The target is a bacterial reactive intermediate/imine deaminase.

Target sequence: MKIETITTPEAPKAIGPYSQALKVHDCHSSIAAGLIFVSGQLPMDPESAIITGQNISEQTQRCLMNIMAILKAANATINQILKVTVFMTDLAGFNEFNSVYEKFMGNHKPARACVQVNALPKGAMIEIDAIALGTMEDEA

Starting minibinder: GGDSDMKTIRLTLNEDILEKLAERFVKLAKKKEKTEKDFNELDILAAAIEAMLTALASDDDIDSVTVTLTLFNGQIVEVEVERN

Predicted starting complex, target first:
Amino acid sequence: MKIETITTPEAPKAIGPYSQALKVHDCHSSIAAGLIFVSGQLPMDPESAIITGQNISEQTQRCLMNIMAILKAANATINQILKVTVFMTDLAGFNEFNSVYEKFMGNHKPARACVQVNALPKGAMIEIDAIALGTMEDEA
Amino acid sequence: GGDSDMKTIRLTLNEDILEKLAERFVKLAKKKEKTEKDFNELDILAAAIEAMLTALASDDDIDSVTVTLTLFNGQIVEVEVERN
């Protein structure tokens, strides 16, 4: 079993004692391709780390783009997501969030939890984390 | 329980146990129809696995980790990690 830190400049930098994602791999079972744990993504611009988007739809799009960038750096796609947790400051925006989410996921239906919280860092309206399957690496 | 909604789950994990928990997580996540208990178990497994992975990634000298989850009304309210 190996633990790999995933890093990409195409998602907001991990500032502090955490990683953009961790991948566990070299397993022998139904997780032979491994698991990827993506840290909660705020709707931050990857370079400036400023919240982008003036509404829940735009912020949802930014969060999901950040998740996709991290998954890409781990050689994975959004279709490999098994579980998503969504944190929102106001569940009245659920339908707007869900419309964007459905466009990103298409026919893919991961397990999903959606929770209202009092506040999120930097005044964000939404934060999204994900757990995904890894990809079997090619052998030469 | 009925008159106490605070619970503690304590797991001592090594690489073999971590793999078994990850296998359970994948199996449960792929289940077509999930109960509320299934979703609660997914949350517990995810928290335990992530806590252990974070500890192992930060310290290459760890053989095992004890993760303590404190739940209130089925919701995780605290995660503690001990190195062994």

Every structure and outcome here came from computational prediction, and no binding was measured in an experiment.

## Step 1: binder positions 22 and 25

We begin with Ala22→Ile and Phe25→Val, in the binder's first helix, which together ranked far worse than the parent, the best design so far. Ala22 had only grazed the target's Ile31 and Leu35, while Phe25 had rested against its Leu82, Lys83 and Ile131. The variant could not be placed reliably on the target. Valine may have been too short to stand in for the ring, though either replacement could have been responsible.

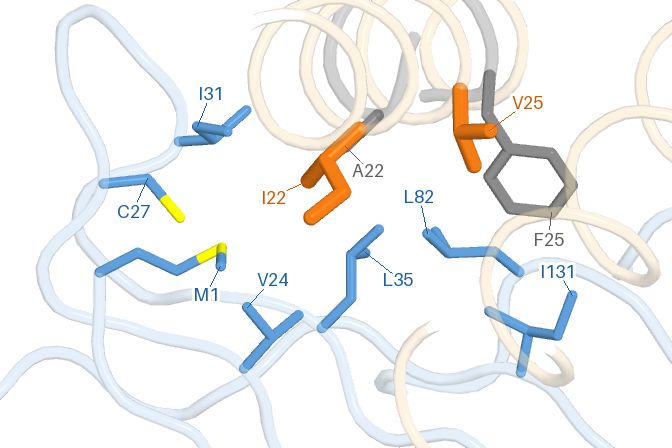
Ala22→Ile and Phe25→Val near target Ile31, Leu35, Leu82 and Ile131, with old side chains gray, new ones orange and target residues blue. Here and below, any dashes link polar atoms that lie close in one sampled model; the text counts only contacts that most of the models share.

## Step 2: binder positions 15, 25 and 39

Glu15→Ser, Phe25→Ile and Phe39→Arg came out far behind in the prediction. In the parent, Glu15 lay against the target's Met1, and Phe39, in the second helix, brushed its Ala111 and Arg112. No dependable arrangement of the complex emerged. Losing the Phe25 ring was one plausible cause, and bringing a positive charge near target Arg112 was another.

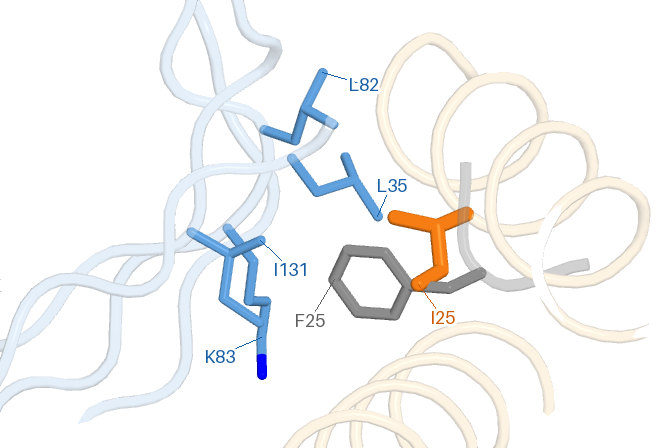
Phe25→Ile with target Leu35, Leu82, Lys83 and Ile131.

## Step 3: binder positions 23 and 49

Glu23→Gln with Ile49→Asp scored far below the parent. Glu23 had hydrogen-bonded to Ser29 in a target loop, and Ile49 had leaned on Phe37 in a target strand. The new contacts were too uncertain to read. Glutamine can still form hydrogen bonds, whereas burying aspartate against a nonpolar ring is usually costly, so position 49 was the likelier problem.

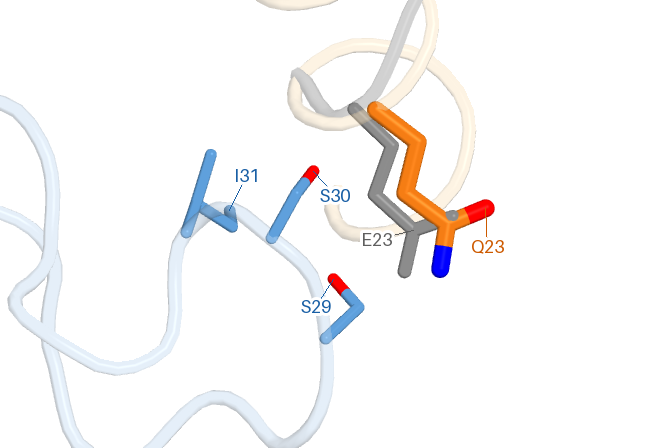
Glu23→Gln, laid onto the parent's pose, with target Ser29, Ser30 and Ile31.

## Step 4: binder positions 19 and 29

The pair Glu19→Lys and Ala29→Ile ranked worse. Glu19 had touched the target's Cys27, and the lysine instead formed a salt bridge with its Asp26. Ile29 met target Leu82, as the alanine had. However, the binder's Phe25 traded Leu82 and Lys83 for target Leu35, and its Lys30 also lost Leu82. The bulkier isoleucine may have displaced these neighbors, at a cost the salt bridge did not repay.

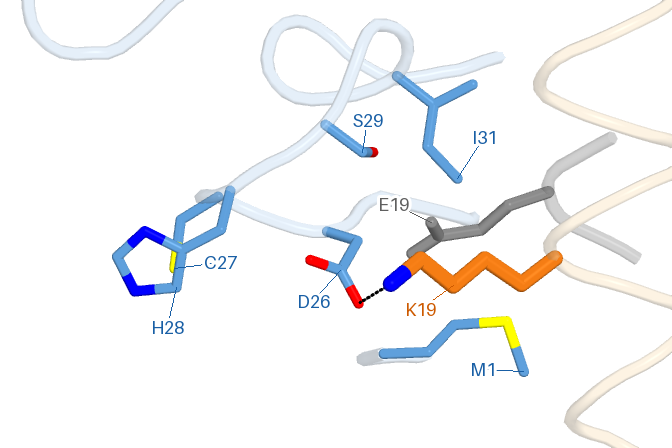
Glu19→Lys with target residues including Asp26, Cys27 and His28.

## Step 5: binder positions 23 and 30

Glu23→Arg and Lys30→Arg were together predicted to destabilize the complex. Arg23 gave up the hydrogen bond to target Ser29 and only skimmed that loop. Where Lys30 had sat against target Leu82, Arg30 made just glancing contact with Leu82 and Leu133. Arginine's broad, charged tip apparently settled into neither site.

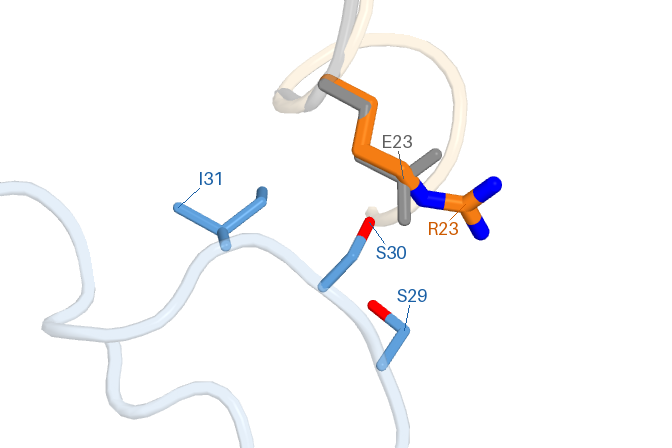
Glu23→Arg with target Ser29, Ser30 and Ile31.

## Step 6: binder position 50

Glu50→Thr, a single replacement in the second helix, came out far behind in the prediction. Glu50 had lain against the target's Phe37, and with threonine the binder found no convincing placement. Glutamate's nonpolar stem can cover part of a ring while its charge stays in water. Threonine, shorter and less favorable in a helix, may have failed to provide that cover.

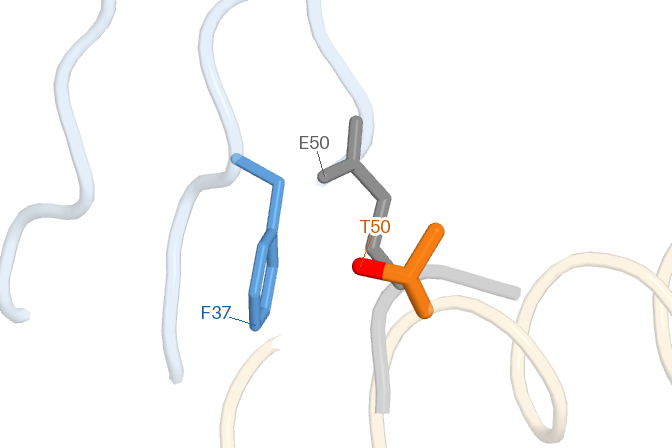
Glu50→Thr with target Phe37.

## Step 7: binder positions 25 and 43

With Phe25→Tyr and Asp43→Tyr, the design scored far below the parent. Asp43, in the second helix, had formed a salt bridge with the target's Lys83, which tyrosine could not reproduce. Tyr25 kept a ring but added a hydroxyl at a largely nonpolar site. The modelled complex was too doubtful to show which mattered more.

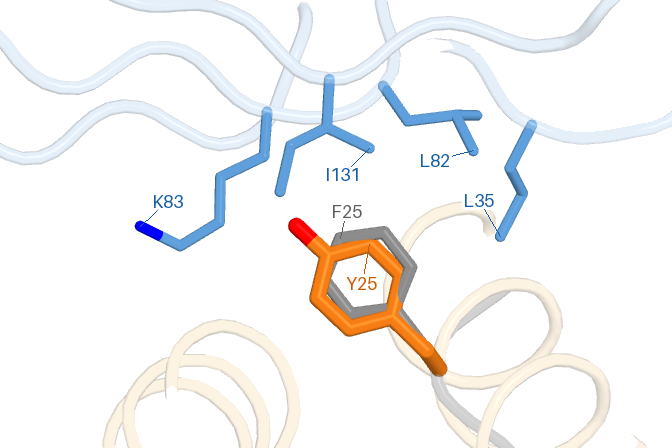
Phe25→Tyr, laid onto the parent's pose, with target Leu35, Leu82, Lys83 and Ile131.

## Step 8: binder positions 25 and 39

Phe25→Asn and Phe39→Asp ranked far worse, and no reliable docking was found. Both exchanged a ring for a small polar group. Phe25 had been well engaged around target Leu82 and Ile131, while Phe39 had hardly reached target Ala111 and Arg112, which suggested that position 25 had more to lose.

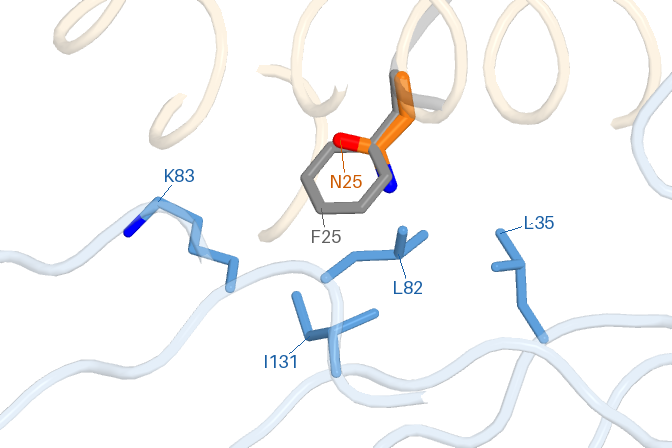
Phe25→Asn, laid onto the parent's pose, with target Leu35, Leu82, Lys83 and Ile131.

## Step 9: binder positions 19 and 43

Glu19→Tyr together with Asp43→Leu was predicted to destabilize the complex greatly. The parent's glutamate had met target Cys27 and its aspartate had paired with target Lys83, but the variant's position could not be established. As in step 7, a heavy loss accompanied removal of the salt bridge, again alongside another replacement.

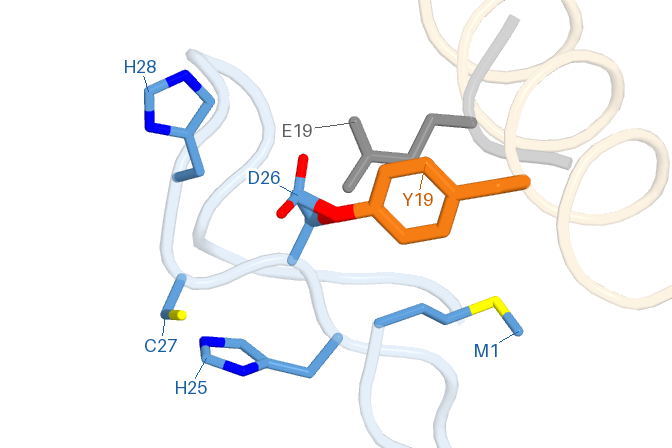
Glu19→Tyr with target residues including Asp26, Cys27 and His28.

## Step 10: binder position 53

Leu53→Val, in the second helix, came out ahead in the prediction. Leucine had contacted Ile3, Val24 and Phe37 on the target's strands, and valine kept these while adding Leu22. Elsewhere, the binder's Glu19 gained target Met1 and its Val26 lost target Leu35. A more compact nonpolar side chain may have let the helix sit more snugly. This design became the parent.

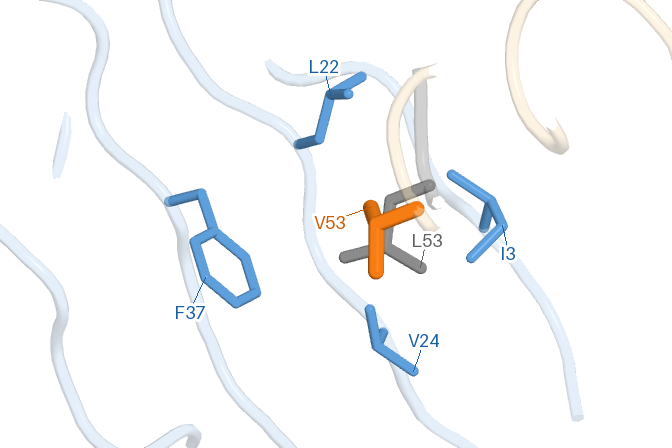
Leu53→Val with target Ile3, Leu22, Val24 and Phe37.

## Step 11: binder positions 22, 23 and 50

The combination of Ala22→Met, Glu23→Leu and Glu50→Tyr scored far below the new parent. Met22 reached the target's Val24, Ile31, Gly34 and Leu35, well beyond alanine's range. But Leu23 could not hydrogen-bond to target Ser29, and Tyr50 scarcely met Phe37. The binder's Glu19 also shifted along the target loop, moving its backbone hydrogen bond from His28 to Ser30. The losses at the two former glutamates plausibly outweighed methionine's added packing.

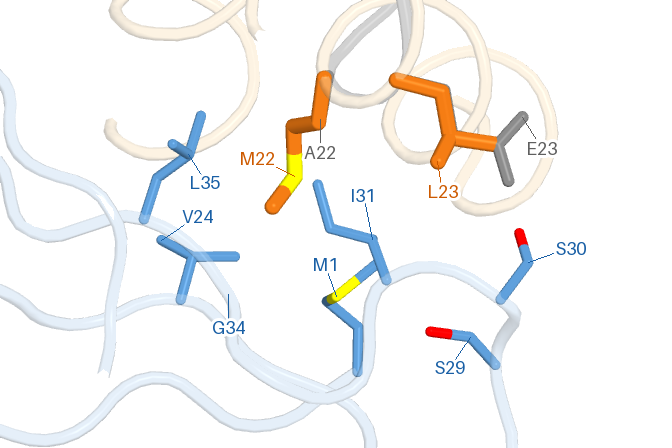
Ala22→Met and Glu23→Leu with target residues including Val24, Ser29, Ile31 and Leu35.

## Step 12: binder position 25

On its own, Phe25→Asn ranked far worse and left no trustworthy model of the complex. This one replacement was therefore enough for a loss like that of step 8. A small polar amide presumably could not replace the ring's packing against target Leu82, Ile131 and the stem of Lys83.

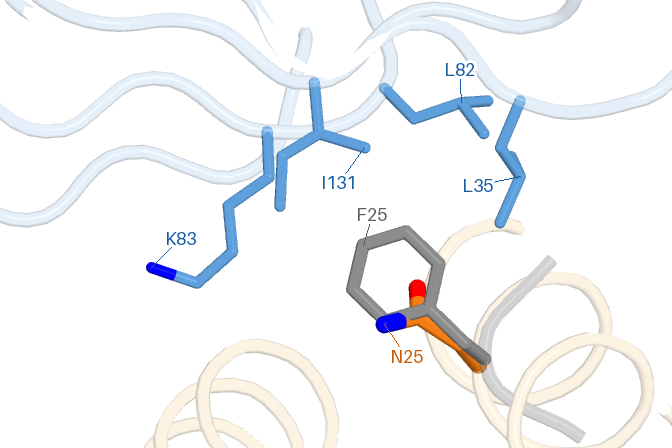
Phe25→Asn, laid onto the parent's pose, with target Leu35, Leu82, Lys83 and Ile131.

## Step 13: binder positions 42 and 43

Leu42→Tyr and Asp43→Gln came out far behind in the prediction. These second-helix neighbors had both engaged the target's Lys83, one by packing and the other by charge. The variant's placement was unresolved, but tyrosine may have crowded the site, and neutral glutamine could not preserve the salt bridge.

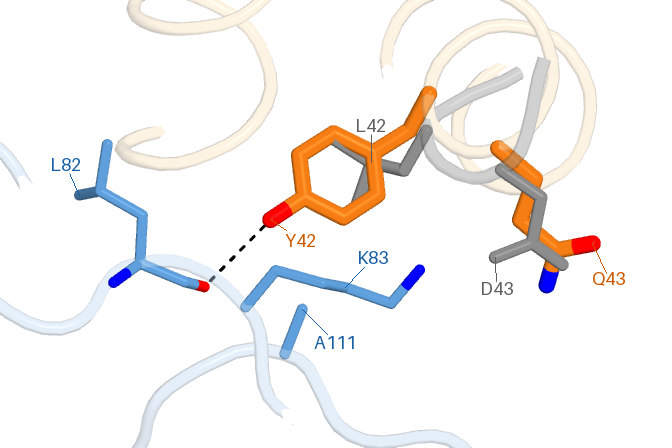
Leu42→Tyr and Asp43→Gln with target Leu82, Lys83 and Ala111.

## Step 14: binder position 57

Ala57→Tyr alone was predicted to destabilize the complex severely. The alanine, late in the second helix, had nestled against the target's Ile3 and Leu22, and with tyrosine no credible fit appeared. Where a lone methyl group already reaches the target, there is probably little room for a ring.

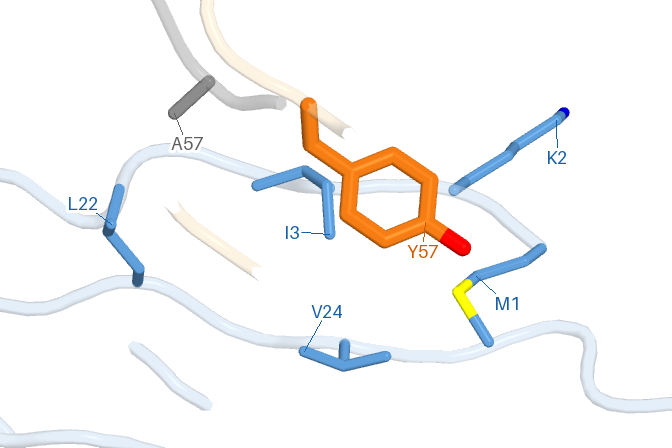
Ala57→Tyr, laid onto the parent's pose, with target residues including Ile3, Leu22 and Val24.

## Step 15: binder positions 22, 54 and 58

Ala22→Met, Thr54→Gln and Ser58→Gln scored above the parent. Alanine had just brushed target Leu35, whereas Met22 settled against Val24, Ile31 and Leu35. Position 54 still only grazed target Leu22, and position 58 had no lasting contact before or after. The binder's Glu19 moved to target Ser29, leaving Met1, Cys27 and the His28 backbone.

Methionine filling a nonpolar gap was the most visible explanation, although the glutamines could have helped by favoring the helix. The result also suggested that step 11 had suffered from its other replacements. All three changes were carried forward.

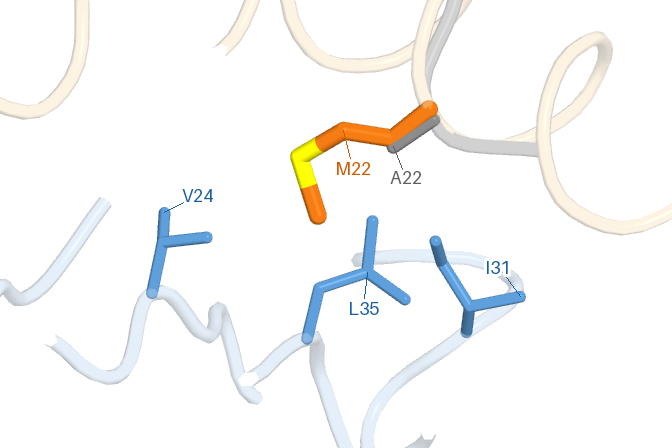
Ala22→Met with target Val24, Ile31 and Leu35.

## Step 16: binder positions 25, 30 and 56

Phe25→Ile, Lys30→Arg and Leu56→Met ranked worse. Ile25 lost the target's Leu82 and Lys83 and only lightly met Leu35 and Ile131. Arg30 loosened the contact with Leu82, as in step 5, while Met56 retained leucine's contact with target Ile3. The binder's Glu19 left Ser29 and regained Met1 and the His28 hydrogen bond, and its Glu23 gained packing on Ile31. Those gains apparently did not offset the thinner cover around Leu82.

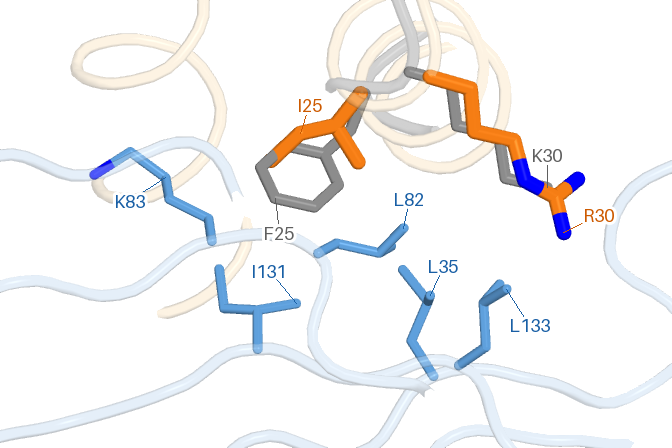
Phe25→Ile and Lys30→Arg with target Leu35, Leu82, Lys83, Ile131 and Leu133.

## Step 17: binder positions 30 and 49

Lys30→Gln and Ile49→Ala came out ahead in the prediction. Gln30 still rested on target Leu82, and Ala49 still met target Phe37. The binder's Glu19 recovered Cys27 and both packed against His28 and hydrogen-bonded to its backbone. A smaller, helix-friendly alanine may have eased the fit, but the contacts did not reveal which replacement helped. Both were kept.

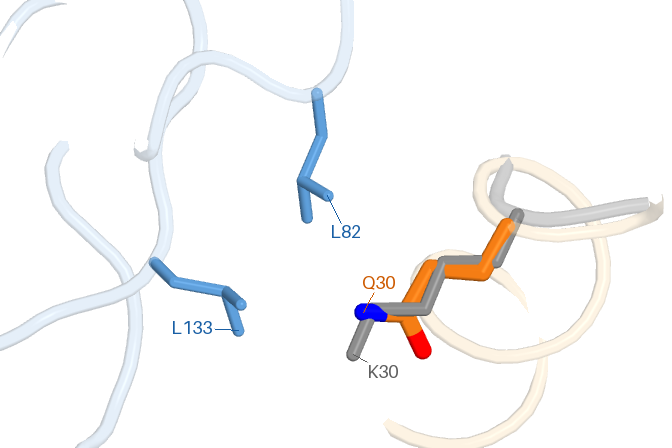
Lys30→Gln with target Leu82 and Leu133.

## What this target wants from a binder

The best design came from step 17 and carried Ala22→Met, Lys30→Gln, Ile49→Ala, Leu53→Val, Thr54→Gln and Ser58→Gln. It ranked far better than the starting design, with a confidently predicted interface.

Final sequence: GGDSDMKTIRLTLNEDILEKLMERFVKLAQKKEKTEKDFNELDILAAAAEAMVQALAQDDDIDSVTVTLTLFNGQIVEVEVERN

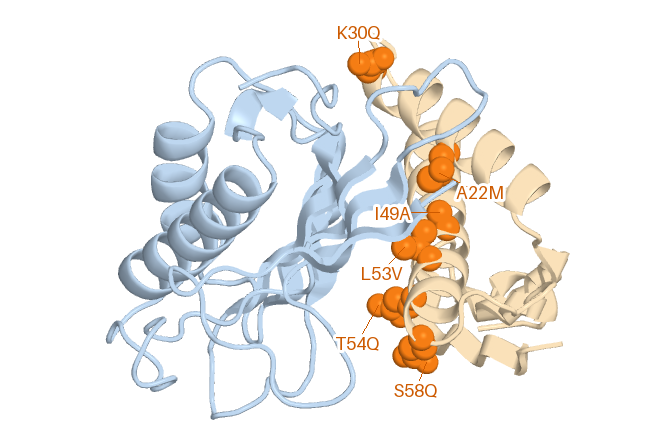
The final complex, with the target pale blue, the binder pale orange and side chains that differ from the start as orange spheres.

The predictions favored two helices covering the nonpolar face of the target's strands. On the first helix, that meant phenylalanine at 25 against target Leu82, Lys83 and Ile131, with Val26, Ala29 and Gln30 also covering Leu82. Flexible, nonpolar methionine at 22 reached target Val24, Ile31, Leu35 and Phe37.

On the second helix, they favored compact side chains: alanine at 49 by target Phe37, valine at 53 among Ile3, Leu22, Val24 and Phe37, and alanine at 57 by Leu22. Position 50 did best as glutamate, lying against Phe37.

Around this core, the favored designs kept the binder's Glu19 and Glu23 at the target loop from Cys27 to Ile31, and its Leu42 and Asp43 at target Lys83. These were only ever replaced in combinations, so their individual importance remained less certain.

The clearest things to avoid, according to the predictions, were asparagine at 25, threonine at 50 and tyrosine at 57, each very costly alone. Evidence from combined replacements also argued against any other departure from Phe25 that was tried, arginine at 30, aspartate at 49, and removing the acidic side chains at 23 and 43.